# Exploring a minibinder for a DUF5655 protein, mutation by mutation

The target is a DUF5655 domain-containing protein from Candidatus Falkowbacteria, and the sequence used here may be a single domain of it.

Target sequence: MKLIIYKQDLPEPLERFMRHAGYAPHLDSFVRRLTRLEYPRFHVYLKEEKDRVIINLHLDQKKPSYGGGTHAHSGEYDGELVRGEIGRLKELLIELLDAQSVLDI

The binding site runs mainly along the target's helical C-terminal stretch, from E76 to the loop ending at I105. Charged residues such as K90, E91 and D98 surround a hydrophobic patch of L93, I94 and L97, with Q8 and D9 nearby. The 76-residue minibinder meets this surface with two helices.

Starting binder: QSAASRLRERARKMKQIIRLLAIIIKLLAKIAPLARRPSSGKDEKKKKKKIKILQILAGRTLRFLPQIIEEEDDDQ

A model of the two together, with the target as the first chain:
């Protein structure tokens, strides 16, 4: 799932925003654990274009290395988690905009 | 996607839209008295800079509204 933001509309640099959102660098991407366990976790790939940035969000599930039975992680459940995280990121953007609006200028 | 889930998402969108509108109203309320006040010299330059910054913030906030409204239909 993607969140697309124009660069002129970002309230802070993209990597700083990811850190504010609770993400940590992981190779060439960012991760945020849902629990104290390493999995499940959100995995974010950032793409920077000329005028916009693309936040590409995935949910990482731990894959068993051999057949401990597959529990149905329904695509609908995982989709709900990803949509919820996109909503949380938008909420943080709104909070940053609000904080800027109350600064004494 | 369940009916309860759709209702939660719509409620979140509504709250976000209301919050963005409140931010815009606050920014406009700061601009209006600055634009009405007479000034000259250094004070005029300082006032114009403040108004410009507030206008940039208002524009940024206003452009965020369509992103909240449109997401439901766009990126499949």
């Amino acid at each position: 799932m993607k969140l697309i933001i124009y660069k002129q509309d970002l309230p802070e640099p993209l990597e700083r925003f990811m850190r504010h959102a609770g993400y940590a660098p992981h190779l060439d991407s960012f991760v945020r654990r849902l629990t104290r366990l390493e999995y499940p976790r959100f995995h974010v790939y950032l793409k920077e274009e000329k005028d916009r940035v693309i936040i590409n969000l995935h949910l990482d599930q731990k894959k068993p290395s051999y057949g401990g039975g597959t529990h149905a992680h329904s695509g609908e459940y995982d989709g709900e988690l990803v949509r919820g995280e996109i909503g949380r990121l938008k909420e943080l953007l709104i909070e940053l905009l609000d904080a800027q609006s109350v600064l004494d200028i | 996607q369940s009916a309860a889930s759709r209702l939660r998402e719509r409620a979140r969108k509504m709250k976000q839209i209301i919050r963005l509108l409140a931010i815009i109203i606050k920014l406009l309320a700061k601009i209006a008295p600055l634009a009405r006040r007479p000034s000259s010299g250094k004070d005029e330059k300082k006032k114009k800079k403040k108004i410009k910054i507030l206008q940039i913030l208002a524009g940024r906030t206003l452009r965020f509204l369509p992103q909240i409204i449109e997401e439901e239909d766009d990126d499949q």

All structures here are modeled, so every effect on binding is a prediction rather than a measurement. Each mutant is built from, and compared with, the best binder so far, which we call the parent sequence.

## R60->F

The R60->F mutant's predicted binding falls far short of the parent sequence's. In the parent, R60 on the binder's second helix hydrogen bonds to the target's Q8 backbone and Q100, while resting against D9 and L97. Phenylalanine cannot make those bonds, which may be why the mutant has no reliable modeled pose.

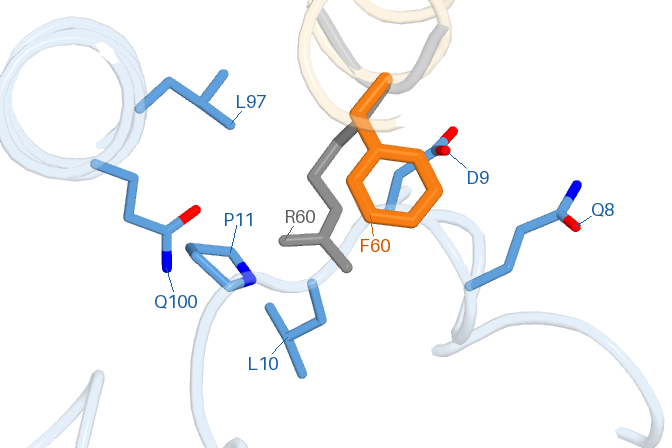
R60->F near target Q8, D9, L97 and Q100, with the old side chain in gray, the new one in orange and target residues in blue. Throughout, dashed lines are the polar contacts of just the one model drawn; the text goes by what most predictions agree on, which may be fewer bonds.

## R12->A and L27->A

With R12->A and L27->A, the binder is a weaker predicted hit than the parent sequence. Both positions are on the first helix, where R12 lies against target G87 and L27 against target S101. Neither alanine keeps a steady contact, and binder R8 loses its salt bridge to target E80. Short side chains probably leave gaps, though we cannot tell which mutation costs more.

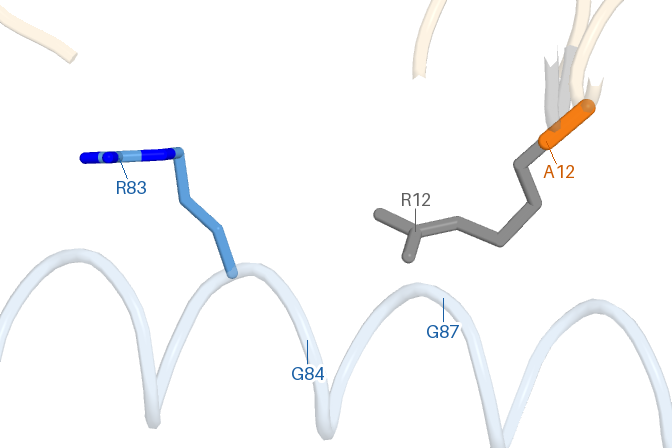
R12->A beside target R83, G84 and G87.

## R60->Y and D75->Q

Together, R60->Y and D75->Q appear highly detrimental to predicted binding. No trustworthy pose emerges. D75, in the binder's tail, only grazes target K2, so suspicion falls on position 60. Tyrosine has a hydroxyl, but like phenylalanine it lacks arginine's charge and flexible reach.

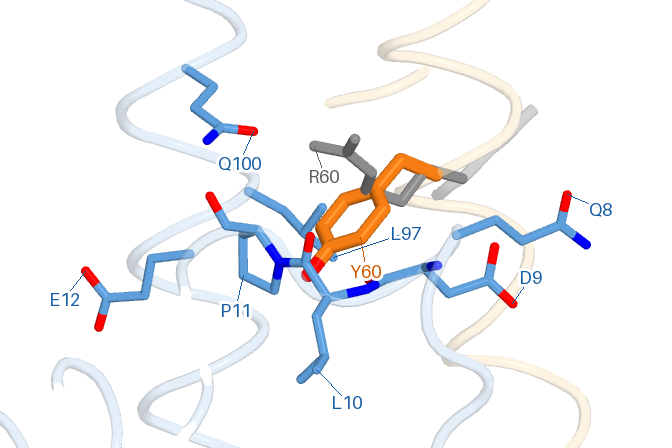
R60->Y laid onto the parent's pose, near target Q8, D9, L97 and Q100.

## K26->R

Benchmarked against the parent sequence, the K26->R mutant ranks higher for predicted binding. On the first helix, lysine forms a salt bridge with target D98. Arginine keeps it, adds a hydrogen bond to target S101 and nestles against S101 and V102. Its broad guanidinium group seems able to serve several partners at once. This mutant becomes the parent sequence.

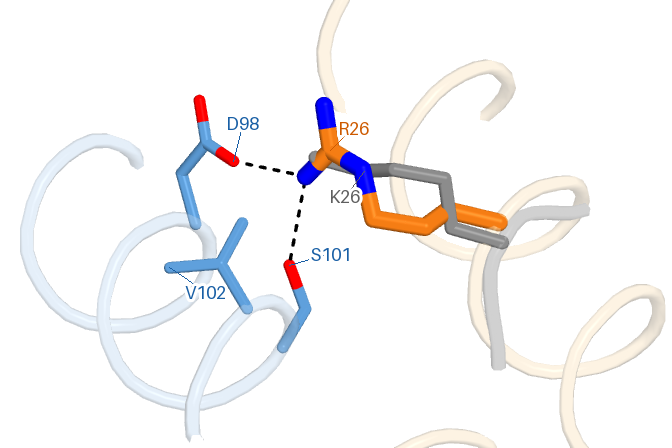
K26->R with target D98, S101 and V102.

## R19->I and K50->H

Next come R19->I and K50->H, giving a binder predicted to bind much more weakly than the parent sequence. On the first helix, I19 still touches target I94 but gives up arginine's salt bridge to D98. On the second, H50 touches target I105 without lysine's hydrogen bond to its backbone, and binder I53 loses contact with I105 too. Either mutation could be responsible.

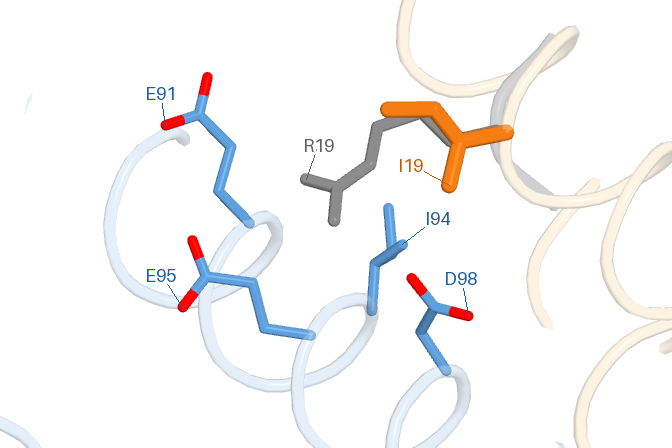
R19->I with target E91, I94, E95 and D98.

## F64->S and D74->H

In predicted binding, the mutant with F64->S and D74->H badly underperforms the parent sequence. F64, on the second helix, covers target L93, I94 and L97, whereas D74 in the tail hardly reaches target K2. The mutant has no dependable pose, plausibly because a small polar serine leaves the hydrophobic patch uncovered.

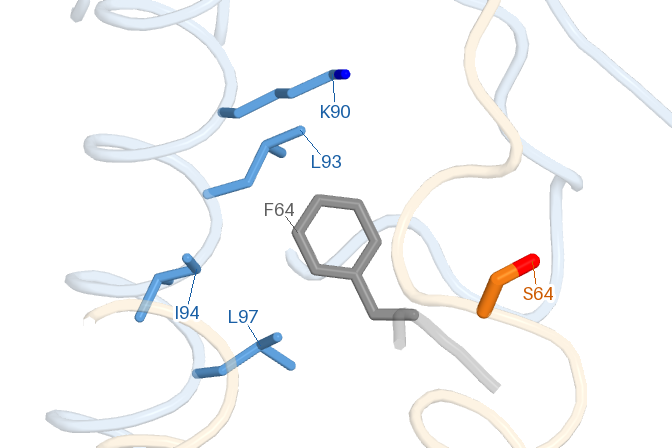
F64->S laid onto the parent's pose, near target K90, L93, I94 and L97.

## T61->R

The T61->R binder is a far weaker predicted hit than the parent sequence. Threonine on the second helix only brushes target L97, while arginine leans on it and hydrogen bonds to target Q100. However, binder L20, R26 and L57 lose contacts with target I94, S101 and Q100, respectively. The larger side chain may disturb its neighbors' fit.

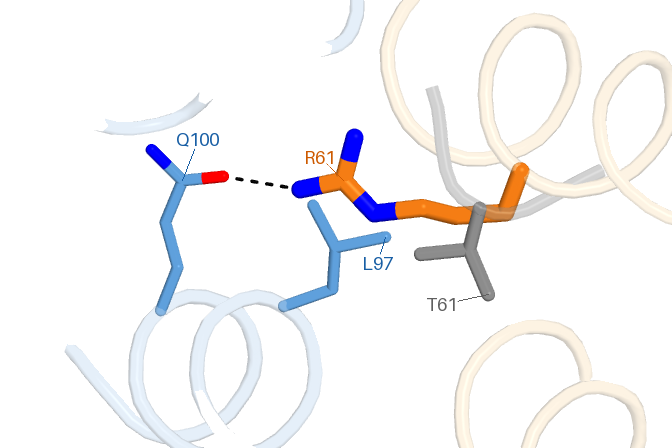
T61->R with target L97 and Q100.

## L27->N

L27->N appears very harmful to predicted binding. Asparagine touches target S101 just as leucine does, but binder R26 loses target V102 and binder R12 loses a hydrogen bond to the target's G84 backbone. The contacts hardly explain so large a drop. Leucine's hydrophobic bulk and preference for helices may both matter.

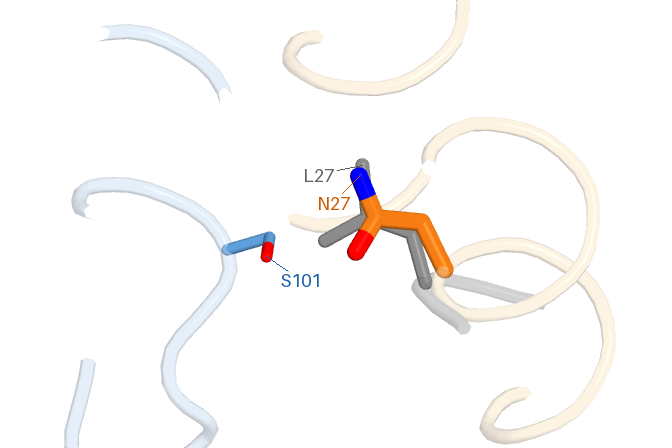
L27->N beside target S101.

## R6->K

Set against the parent sequence, the R6->K mutant ranks about equally for predicted binding. Neither side chain at this first-helix position holds a steady target contact, and the charge is conserved. Binder R12 loses its bond to target G84 here too, so that loss alone need not be costly. The parent keeps R6.

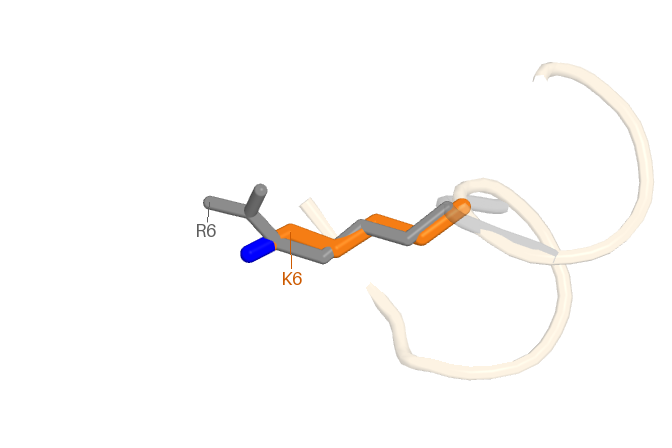
R6->K, with no target residue close enough to draw.

## I23->L

With I23->L, the binder is expected to bind far more weakly than the parent sequence. Both isomers sit on the first helix against target L97 and D98, so the contacts offer little explanation. Perhaps isoleucine's branch near the backbone fills this spot in a way leucine cannot.

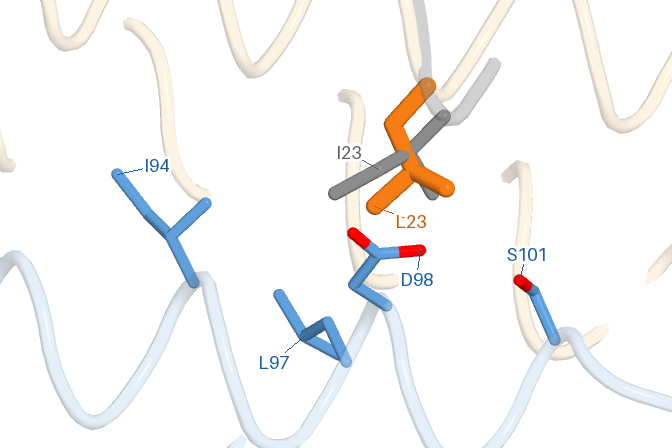
I23->L with target I94, L97, D98 and S101.

## F64->M and P66->E

The mutant carrying F64->M and P66->E outperforms the parent sequence in predicted binding. Methionine covers the same target residues as phenylalanine, L93, I94 and L97, with a more flexible hydrophobic chain. Position 66 has no steady target contact before or after, but removing a proline may stabilize the second helix. Either could supply the gain, and both enter the parent sequence.

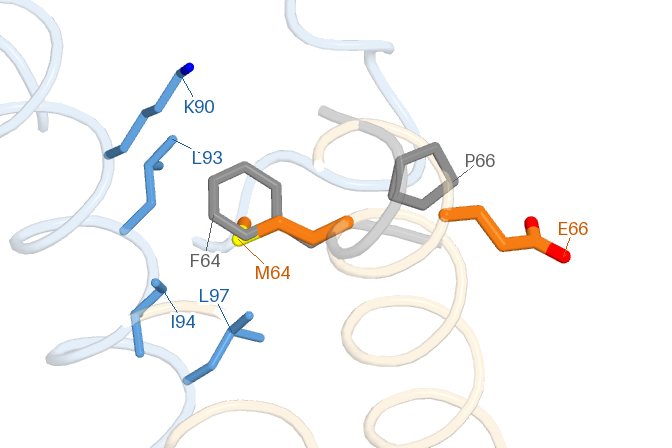
F64->M and P66->E, with target K90, L93, I94 and L97.

## R12->H and I68->L

The binder with R12->H and I68->L is a much weaker predicted hit than the parent sequence. In this parent, R12 hydrogen bonds to the target's G84 backbone, lies across G87 and forms a salt bridge with E91. The shorter, mostly neutral histidine only skims G87 and E91. L68 on the second helix gains just a faint touch on target K90, making position 12 the likelier cause.

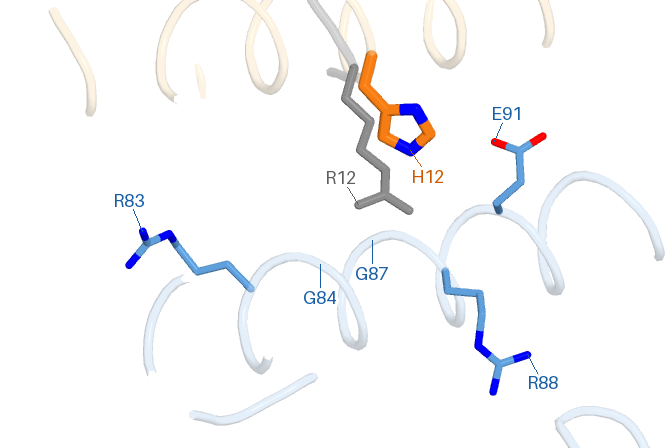
R12->H with target G84, G87 and E91.

## R19->I and I69->A

The pairing of R19->I and I69->A appears beneficial to predicted binding. I19 keeps a hydrophobic contact with target I94 while giving up arginine's contacts with E95 and D98. Position 69, on the second helix, has no steady target contact either way, so the contacts leave the gain unexplained. The earlier drop with R19->I may have come from K50->H, although that parent was different. R19->I and I69->A both carry forward.

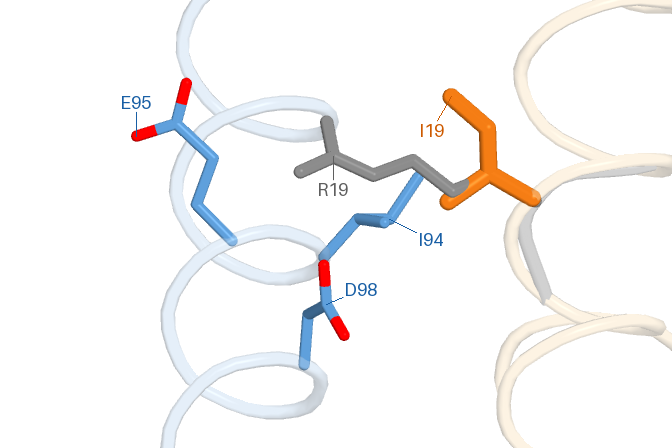
R19->I with target I94, E95 and D98.

## T61->R

Benchmarked against the updated parent sequence, the T61->R mutant ranks lower for predicted binding. Where threonine grazes target L97, arginine now presses on it and forms a salt bridge with target D9. Meanwhile, binder R8, R12 and Q16 lose polar bonds to target E80, G84 and E91. In both backgrounds, arginine's local gains seem to come at the expense of the wider fit.

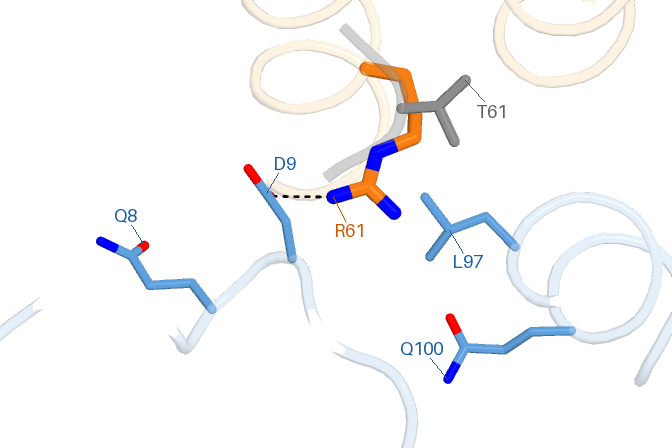
T61->R with target Q8, D9, L97 and Q100.

## E71->I

With E71->I, the binder is predicted to bind more weakly than the parent sequence. E71, in the loop after the second helix, forms a salt bridge with target K90. Isoleucine makes no lasting contact, so the lost charge pair is the likely cause.

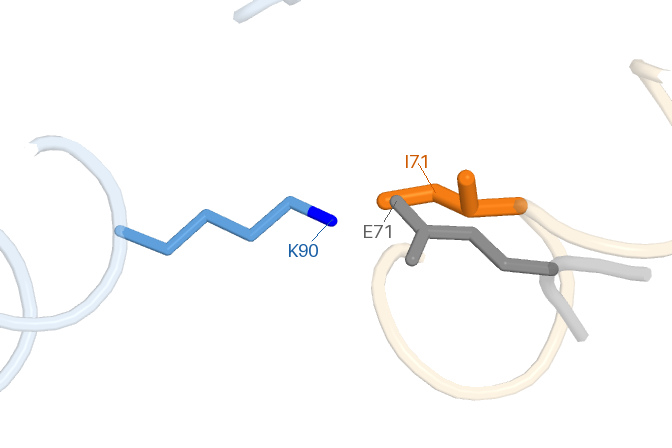
E71->I beside target K90.

## L57->K

The L57->K mutant's modeled binding trails the parent sequence's by a wide margin. Leucine on the second helix rests against target Q100, while lysine instead forms a salt bridge with target D104. Binder Q16 and K30 also lose hydrogen bonds to target E91 and L103. The new charge pair apparently cannot make up for leucine's packing.

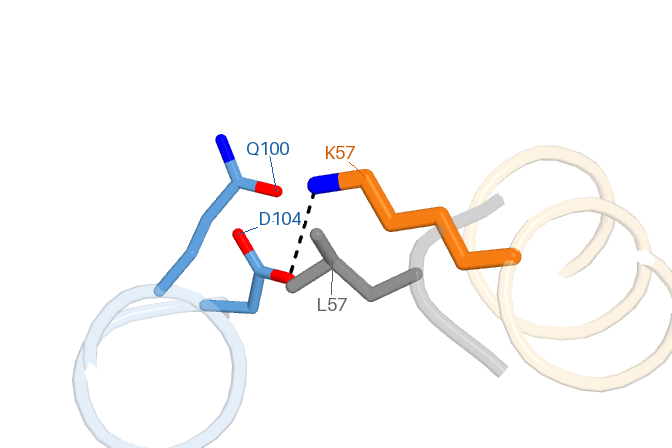
L57->K with target Q100 and D104.

## What this target wants from a binder

The best design carries R19->I, K26->R, F64->M, P66->E and I69->A. It is predicted to bind far better than the starting binder, and its interface is modeled with confidence.

Final binder: QSAASRLRERARKMKQIIILLAIIIRLLAKIAPLARRPSSGKDEKKKKKKIKILQILAGRTLRMLEQIAEEEDDDQ

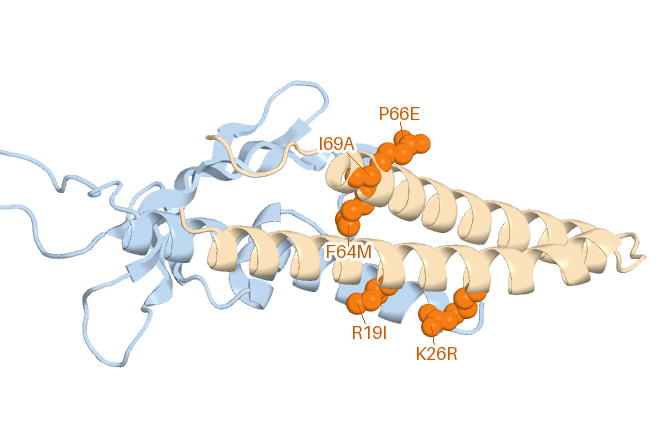
The final complex, with the target in pale blue, the binder in pale orange and side chains that differ from the start as orange spheres.

The predictions favor a hydrophobic center over target L93, I94 and L97, supplied by binder I19, L20, I23 and M64. Shape seems to count, since position 23 prefers isoleucine to leucine. Leucines at binder positions 27 and 57 extend the packing to target S101 and Q100.

Around that center, they favor long, charged side chains. Binder R26 engages target D98 and S101, R60 meets the Q8 backbone and D9, and E71 pairs with K90. Binder R12 reaching target E91 and K50 holding the I105 backbone also look worth keeping, though they change only in double mutants.

The predictions discourage aromatic rings at binder position 60, arginine at 61, polar replacements at 27 and 57, and probably a small polar residue at 64. A new salt bridge is no guarantee of better predicted binding when the surrounding contacts suffer.